Mutating a nanobody against a plant peptidylprolyl isomerase

The site on this plant peptidylprolyl isomerase posed a mixed chemical problem. Aromatic and aliphatic side chains lay among loops rich in glycine and proline, with charged residues nearby, so a binder had to cover an irregular, oily surface while accommodating exposed backbone and polar groups. The structures and binding effects described here came from prediction, and none was measured.

Target sequence: MGVEKQVIRPGNGPQPRPGQKVTVHCTGYGKNGDLSQKFWSTKDPGQQPFEFTIGKGSVIKGWDEGVLGMQLGEVARLRCSPDYAYGPSGFPAWGIQPNSVLDFEIEVLSAK

Starting nanobody sequence: EVQLVESGGGLVQAGGSLRLSCVASGIDIDDAALAWYRQPPGNERDWVATILGRLTFYADSVKGRFTVSRDNAKNTLYLQMNSLEPEDTATYYCWDYIRSIWGQGTLVTVSS

Predicted complex (target, then binder):
């Protein structure tokens, strides 16, 4: 329950602070209830890194809490329980069904 | 005290246009994951459109006719609806994925 982090590549910079604009690469998994199925990636053609304000409750809880624990340059896999992801509503645009567990592979590119 | 308040609904003839507004209070919509849903009379709520950062997504039934956008200065989400059809008749709701909050809805009636 909540968010579990598995470090893939450690970072070499500071952790983001609440209120900063954080830029990440992200690949999401869990389409149709299947953690092997990608639903979206900032690395797909025509996509770009995703920017958000961290620690402000503007993104799903798994990101807000998980990315706060990551250093600049770190790559990690975040496994998010449904209540830390899109919960009962799911996310229809990406084929995320209600109450889905999601995995996100995240690289922290900058925090300003 | 987070609230979403929709407005702009009304009666319109087929082929016409309307712009719906969803004014947010108690939150900053800048980076938020927000959506429009609609509930046709006697039916369940259907997803219409989503905005996530700079990304927009649309249900197949409204692609090319509806545009979702936001004005961060006014903390307002918009749905521009063009080429309206009688099948677009519904109560339209604004949804915040992160906070799991619905607005109270605005009725759109499209007459033939």
């Amino acid at each position: 329950m909540g968010v579990e982090k598995q470090v893939i590549r450690p970072g070499n910079g500071p952790q983001p602070r609440p209120g900063q604009k954080v830029t990440v690469h992200c690949t999401g998994y869990g389409k149709n209830g299947d953690l092997s199925q990608k639903f979206w990636s900032t690395k797909d053609p025509g996509q770009q890194p995703f920017e958000f304000t961290i620690g402000k409750g503007s993104v799903i809880k798994g990101w807000d809490e998980g990315v706060l624990g990551m250093q600049l340059g770190e790559v990690a896999r975040l496994r998010c329980s449904p209540d830390y992801a899109y919960g009962p509503s799911g996310f229809p645009a990406w084929g995320i069904q209600p109450n889905s567990v999601l995995d996100f592979e995240i690289e922290v590119l900058s925090a300003k | 005290e987070v609230q979403l308040v929709e407005s702009g609904g009304g009666l319109v003839q087929a082929g016409g246009s309307l712009r719906l507004s969803c004014v947010a209070s108690g939150i900053d919509i800048d980076d938020a994951a927000l959506a429009w849903y609609r509930q046709p009379p006697g039916n369940e709520r259907d997803w219409v459109a989503t905005i996530l950062g700079r990304l927009t997504f649309y249900a197949d039934s409204v692609k090319g006719r509806f545009t979702v956008s936001r004005d961060n200065a006014k903390n307002t989400l918009y749905l521009q609806m063009n080429s309206l059809e009688p099948e677009d008749t519904a109560t339209y709701y604004c949804w915040d994925y992160i906070r799991s909050i619905w607005g109270q809805g605005t009725l759109v009636t499209v007459s033939s």

Residues are numbered sequentially along each chain, without an antibody numbering scheme. Each mutant carried one mutation in the nanobody and was compared with the parent sequence, meaning the best design up to that point.

The first mutation, D30Y, replaced a CDR1 aspartate that formed a salt bridge with target K21. With D30Y, the nanobody was expected to bind about as tightly as before, and the parent sequence stayed unchanged. The tyrosine only grazed target K21 and E51, and the neighboring binder residue D31 also lost its salt bridge to K21. These charge pairs apparently contributed little, as is common where water competes for both partners.

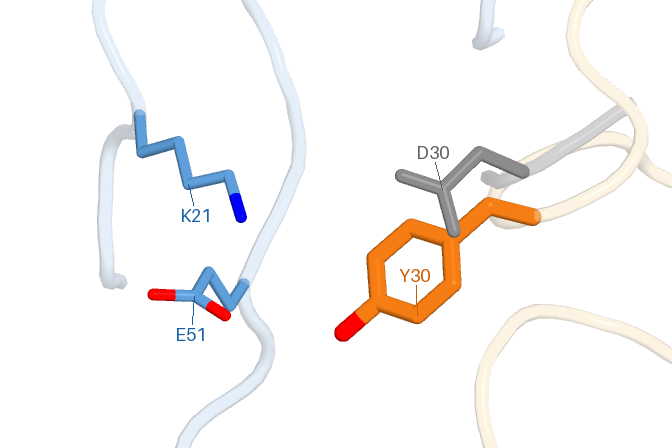
Close-up of D30Y near target K21 and E51, with the old side chain in gray, the new one in orange and target residues in blue. Here and below, any dashes link polar atoms that lie close in one sampled model; a bond that most other predictions lack is treated as absent in the text.

F57L altered a CDR2 phenylalanine that rested against target A93 and W94. Were it adopted, the prediction said, the target would be held more weakly, so F57 stayed. The leucine still touched both residues and added target F91, while binder L55 reached W94. A flat ring probably fitted this surface better than a branched chain did, even though the branched chain had more neighbors.

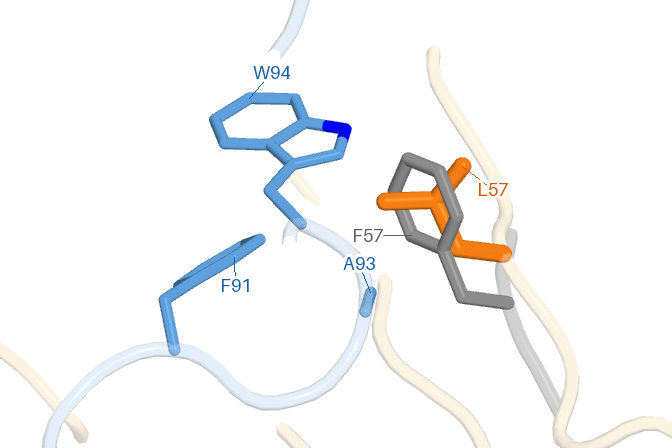
Close-up of F57L with target F91, A93 and W94.

Also in CDR2, L52 sat against target F50 and W94, and the next mutant carried L52I. Compared with the parent sequence, its predicted binding was far weaker. The isoleucine kept F50 but lost W94. Isoleucine has the same atoms as leucine but branches closer to the backbone, which suggested that this position depended on shape as well as hydrophobicity.

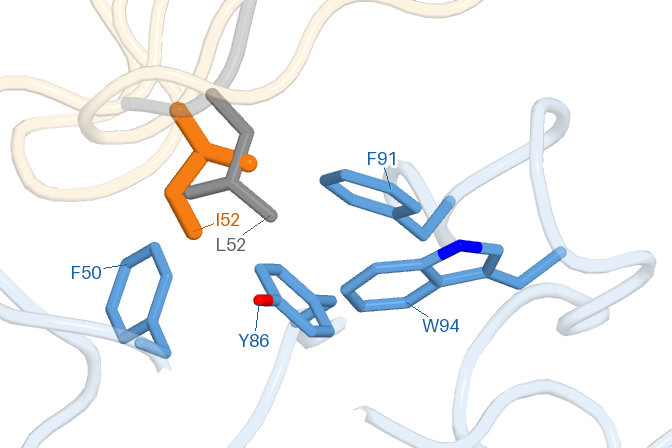
Close-up of L52I among target F50, Y86, F91 and W94.

S100R changed a CDR3 serine that had no steady contact with the target. In silico, affinity improved, and this mutant became the parent sequence. The arginine donated a hydrogen bond to the backbone of target A85, and binder I98 gained a contact with target S58. The likely advantage was reach, since arginine carries its donors far enough out to meet a backbone carbonyl that serine could not.

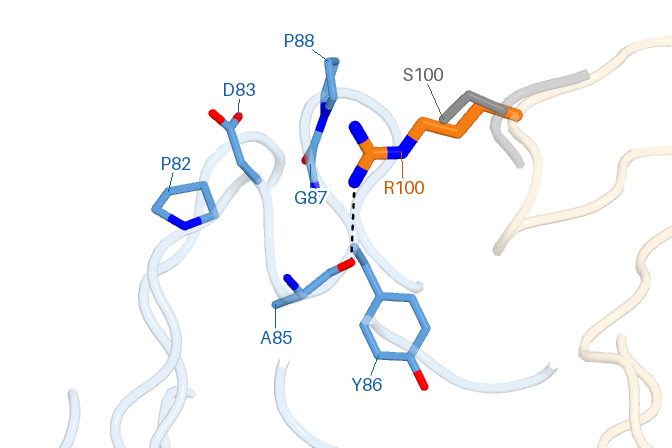
Close-up of S100R beside target D83, A85, Y86 and P88.

R100A then cut that arginine, with its bond to target A85, down to a methyl group. The computed verdict was destabilizing for binding, and R100 was retained. Like the original serine, alanine made no lasting contact, and a contact gained between binder D28 and target K56 did not compensate. This supported the inference that the arginine side chain itself supplied the benefit.

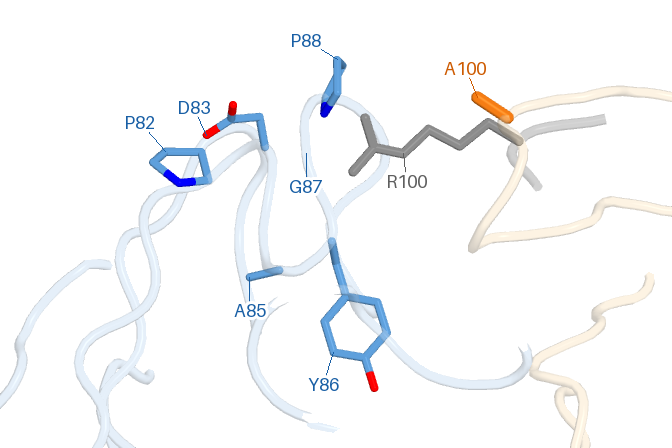
Close-up of R100A beside target D83, A85, Y86 and P88.

Y97R replaced the CDR3 tyrosine that nestled against target Y86, F91 and P92. As a result, much of the predicted affinity was lost. The mutant could not be placed on the target with confidence, so its contacts were unknown. A plausible explanation was that a flexible, charged chain made a poor substitute for a ring lying among other rings.

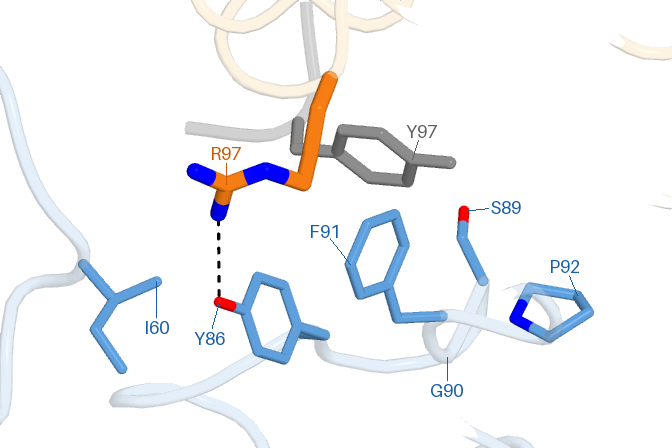
Close-up of Y97R with target Y86, F91 and P92.

L52R put arginine in place of the leucine that touched target F50 and W94. With this mutation, the nanobody was expected to bind far less tightly. The arginine formed a hydrogen bond to target Y86 but gave up both nonpolar contacts. That bond probably could not repay the lost packing and the cost of drawing a charge out of water into aromatic surroundings.

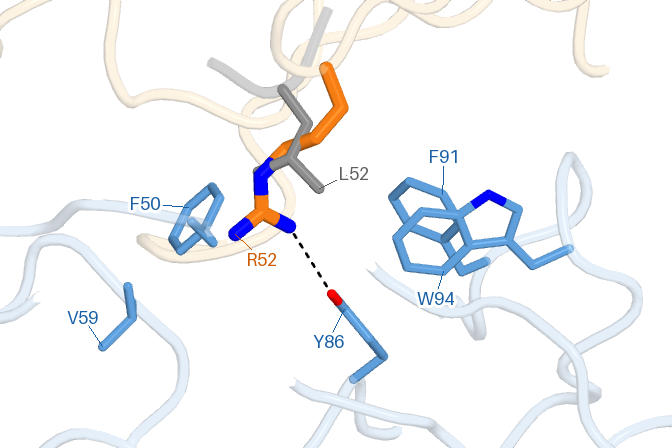
Close-up of L52R among target F50, Y86, F91 and W94.

Y97W exchanged the tyrosine lying on target Y86, F91 and P92 for a larger aromatic residue. The modelled hold on the target became much weaker, and Y97 stayed. No reliable binding arrangement emerged, leaving no contacts to explain the result. Aromatic character alone was evidently insufficient, perhaps because the indole was too wide for the space or because the tyrosine hydroxyl mattered.

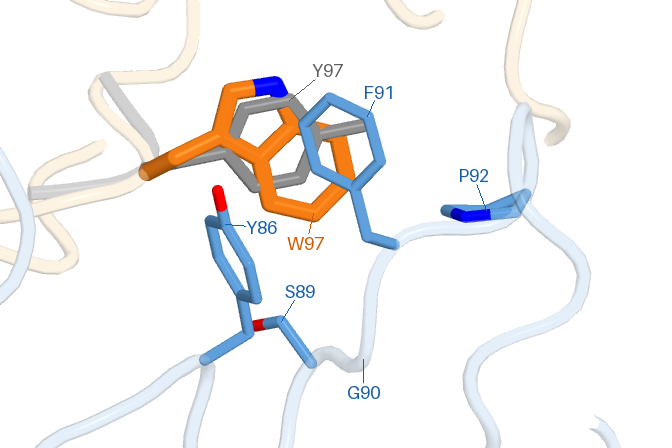
Close-up of Y97W with target Y86, F91 and P92.

Y97D placed a short acidic side chain at the same position, where tyrosine met target Y86, F91 and P92. Against the parent sequence, it was predicted to be the weaker binder. Of those partners the aspartate kept only F91, although binder T50 picked up target A93. It most likely covered too little surface and brought a charge to a place that favored an uncharged ring.

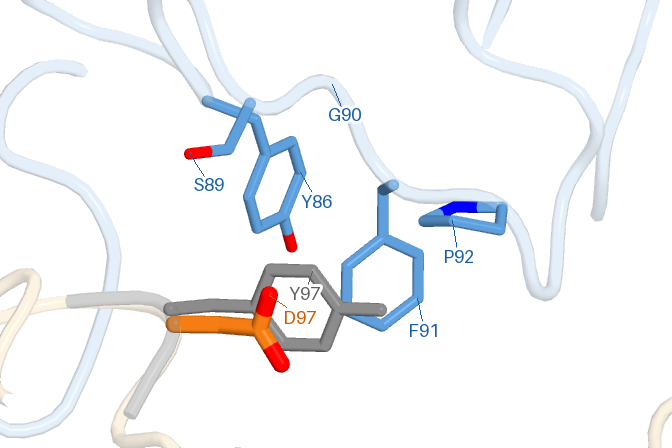
Close-up of Y97D with target Y86, F91 and P92.

In CDR1, A32L enlarged an alanine that only brushed target S58. Computed affinity was on par with that of the parent sequence, and the mutation was not carried forward. The leucine settled against S58 and binder R100 gained target P88, but binder I98 lost its own contact with S58. The gains and the loss may have cancelled, and a small polar serine offers a leucine little nonpolar surface anyway.

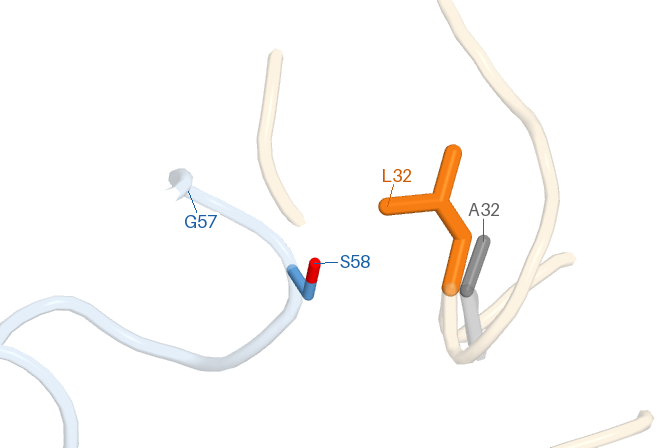
Close-up of A32L near target G57 and S58.

F57Y added a hydroxyl to the ring resting on target A93 and W94. The prediction classed it as neutral for binding, so the parent sequence kept F57. The tyrosine preserved both contacts and added a hydrogen bond to W94. Together with F57L, this suggested that the ring was the useful feature, and that the new bond roughly replaced bonds otherwise made with water.

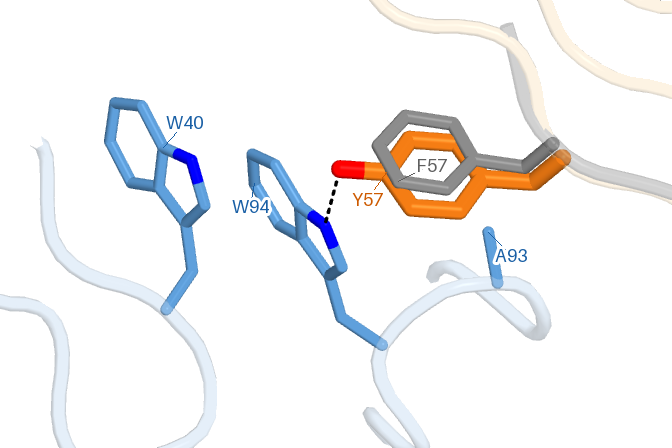
Close-up of F57Y with target W40, A93 and W94.

R99Q replaced a CDR3 arginine that donated a hydrogen bond to the backbone of target G57. Predicted affinity was neither appreciably gained nor lost, and R99 stayed. The glutamine made only glancing contact with G57, so the original bond seemed dispensable. Adjacent arginines, each bonded to the target backbone, thus appeared to differ in value.

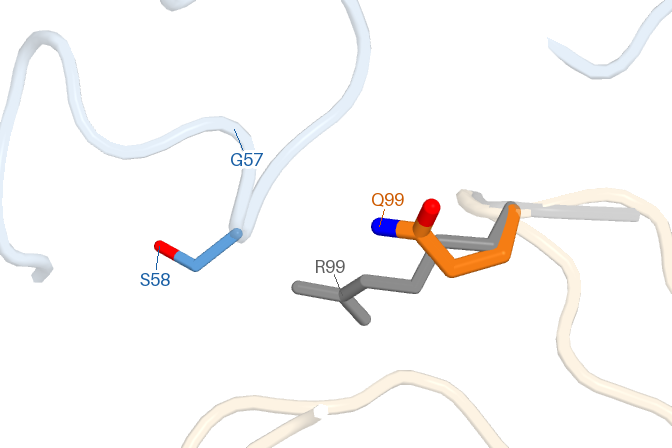
Close-up of R99Q near target G57 and S58.

L55M changed a CDR2 leucine that leaned on target W40. With L55M, the nanobody was expected to bind more tightly, and this mutant, which also carried S100R, became the parent sequence. The methionine kept W40 and extended to target W94. Its unbranched, flexible chain could probably follow the surfaces of both tryptophans, and its polarizable sulfur is well suited to aromatic neighbors.

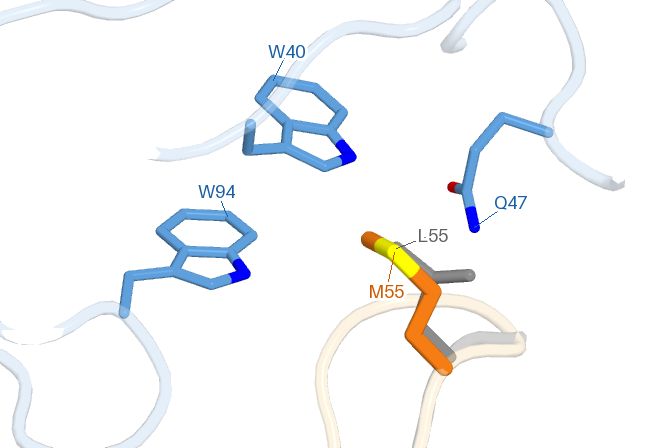
Close-up of L55M with target W40, Q47 and W94.

M55F swapped that methionine, in contact with target W40 and W94, for phenylalanine. The target was predicted to be held more weakly, so M55 remained. The ring touched target W40, Q47, Q48 and F50, and binder R54 gained a hydrogen bond to Q48, but the contact with W94 disappeared. Of the three residues tried here, only methionine spanned both tryptophans, which seemed to matter more than a broader spread of contacts.

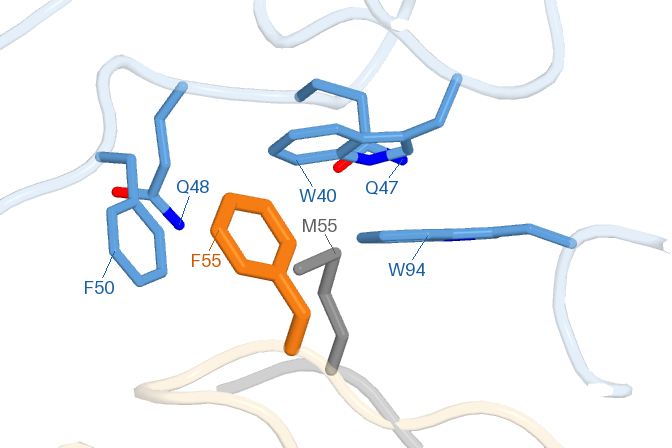
Close-up of M55F with target W40, Q47, Q48, F50 and W94.

Y97E replaced the CDR3 tyrosine, which in this parent sequence touched target Y86, S89, F91 and P92. In that comparison, modelled binding was far weaker. The glutamate retained only F91, and binder R100 lost a hydrogen bond that it had been making to the backbone of target D83. As with aspartate, a carboxylate seemed unable to stand in for the ring, and the disturbance to R100 may have deepened the loss.

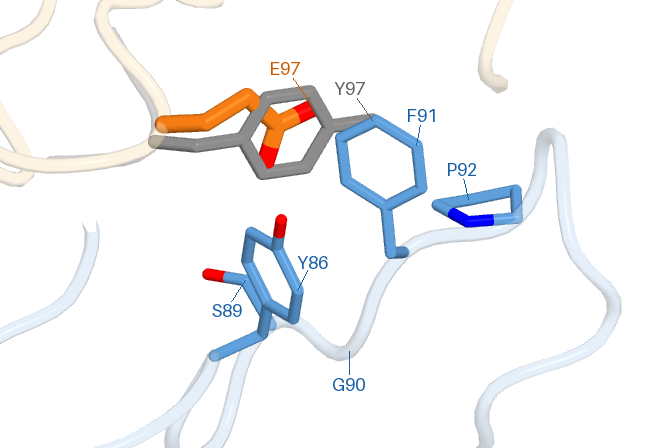
Close-up of Y97E with target Y86, S89, F91 and P92.

R100W removed the arginine that bonded to the backbone of target D83 and A85. In silico, affinity declined relative to the parent sequence. The tryptophan lay against target D83, Y86, G87 and P88, and binder W95 gained a hydrogen bond to target S89, while binder I98 lost target S58. Covering this stretch with a large ring was apparently worth less than hydrogen bonding to its backbone.

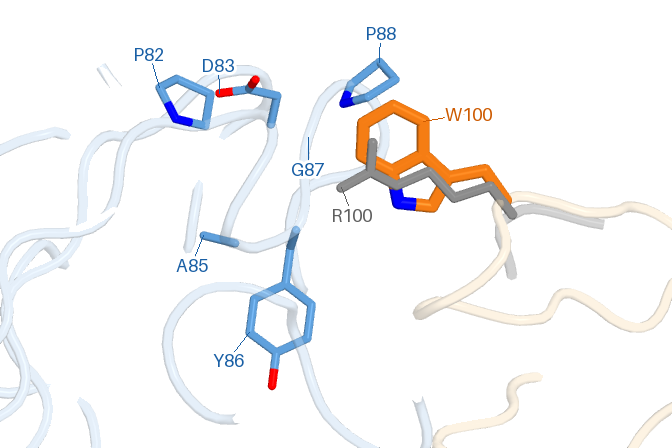
Close-up of R100W with target D83, A85, Y86, G87 and P88.

R100H substituted histidine for the same arginine, whose partners were the backbone of target D83 and A85. The mutation was computed to destabilize binding, and R100 again stayed. The histidine only skimmed target Y86 and P88. Although it can donate hydrogen bonds, it is shorter than arginine and usually uncharged, so it probably lacked both the reach and the attraction to the acidic D83.

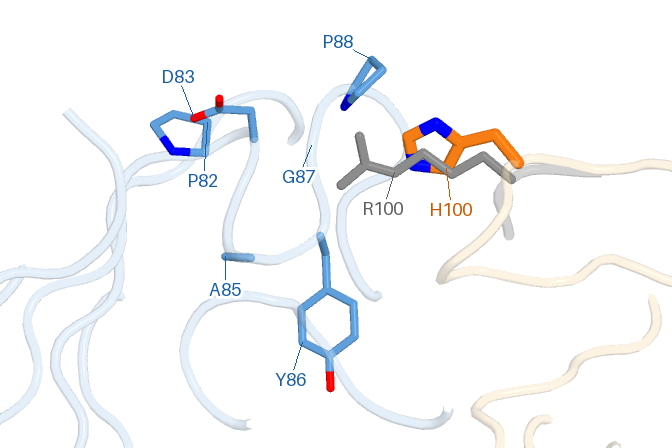
Close-up of R100H with target D83, A85, Y86 and P88.

A33I enlarged a CDR1 alanine that made no consistent contact with the target. Predicted affinity rose as a result, and the mutation joined S100R and L55M in the parent sequence. The isoleucine packed against target F91, as binder L52 now did too. Binder I98 traded target S58 for G57, and binder Y97 lost target P92. The added bulk probably filled a gap beside F91, giving it a nonpolar partner of the kind that A32L had not found.

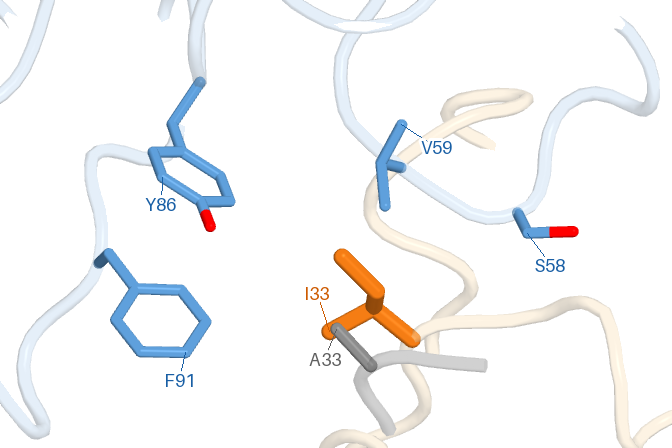
Close-up of A33I with target S58, V59, Y86 and F91.

Y97R was then tried in this new background, where the tyrosine touched target Y86, S89 and F91. With it, the nanobody was expected to bind far less tightly, and Y97 was kept. Once again the mutant's position on the target was too uncertain to describe. The added packing around F91 had apparently not relieved the dependence on tyrosine.

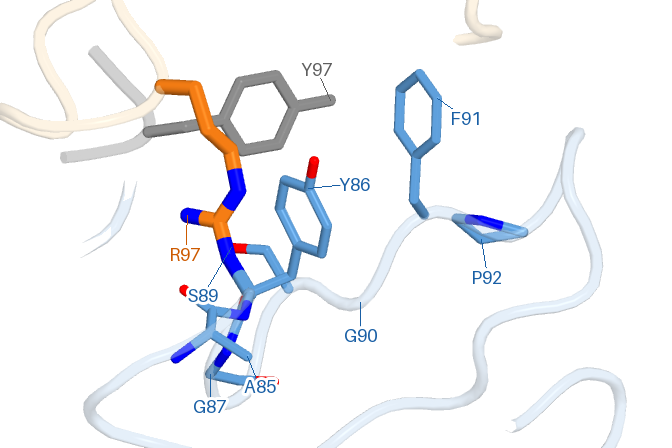
Close-up of Y97R in the A33I background, with target Y86, S89, F91 and P92.

The best design overall combined A33I, L55M and S100R. It was predicted to bind far better than the starting nanobody, and its interface was modelled with confidence.

Final nanobody sequence: EVQLVESGGGLVQAGGSLRLSCVASGIDIDDAILAWYRQPPGNERDWVATILGRMTFYADSVKGRFTVSRDNAKNTLYLQMNSLEPEDTATYYCWDYIRRIWGQGTLVTVSS

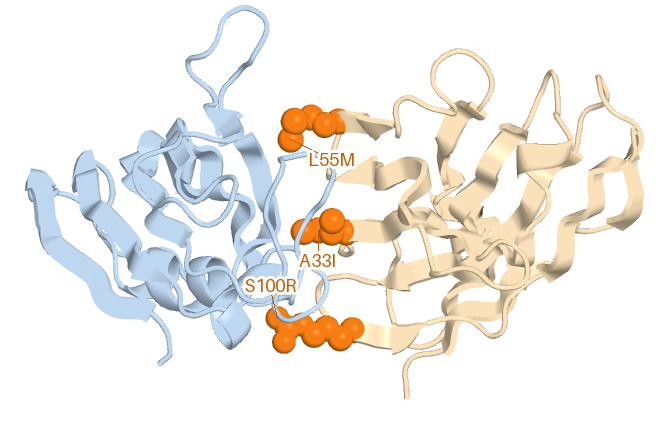
The whole final complex, with the target in pale blue, the nanobody in pale orange and the side chains that differ from the start as orange spheres.

Taken together, the predictions favored closely fitted, uncharged side chains against the target's aromatic residues. Binder Y97, on target Y86, S89 and F91, and binder L52, on target F50, F91 and W94, were the most sensitive positions, and no tested replacement matched either. Around them, the predictions preferred isoleucine at binder position 33 against F91, a flexible methionine at 55 across target W40, F50 and W94, and phenylalanine or tyrosine at 57 on target A93 and W94. Binder W47, T50, W95 and I98 also packed against the target, but their importance was not tested.

The polar interaction most clearly favored came from arginine at binder position 100, which in the final model bonded to the backbone of target D83 and A85 and formed a salt bridge with D83. Binder positions 30, 32 and 99 each tolerated the one change tried. The predictions argued against charges at 52 or 97, isoleucine at 52, larger rigid side chains at 55 or 97, leucine at 57, and giving up the arginine at 100. Extra contacts alone were an unreliable guide, because the outcome seemed to depend on how well a side chain's shape and chemistry matched its particular patch of the target.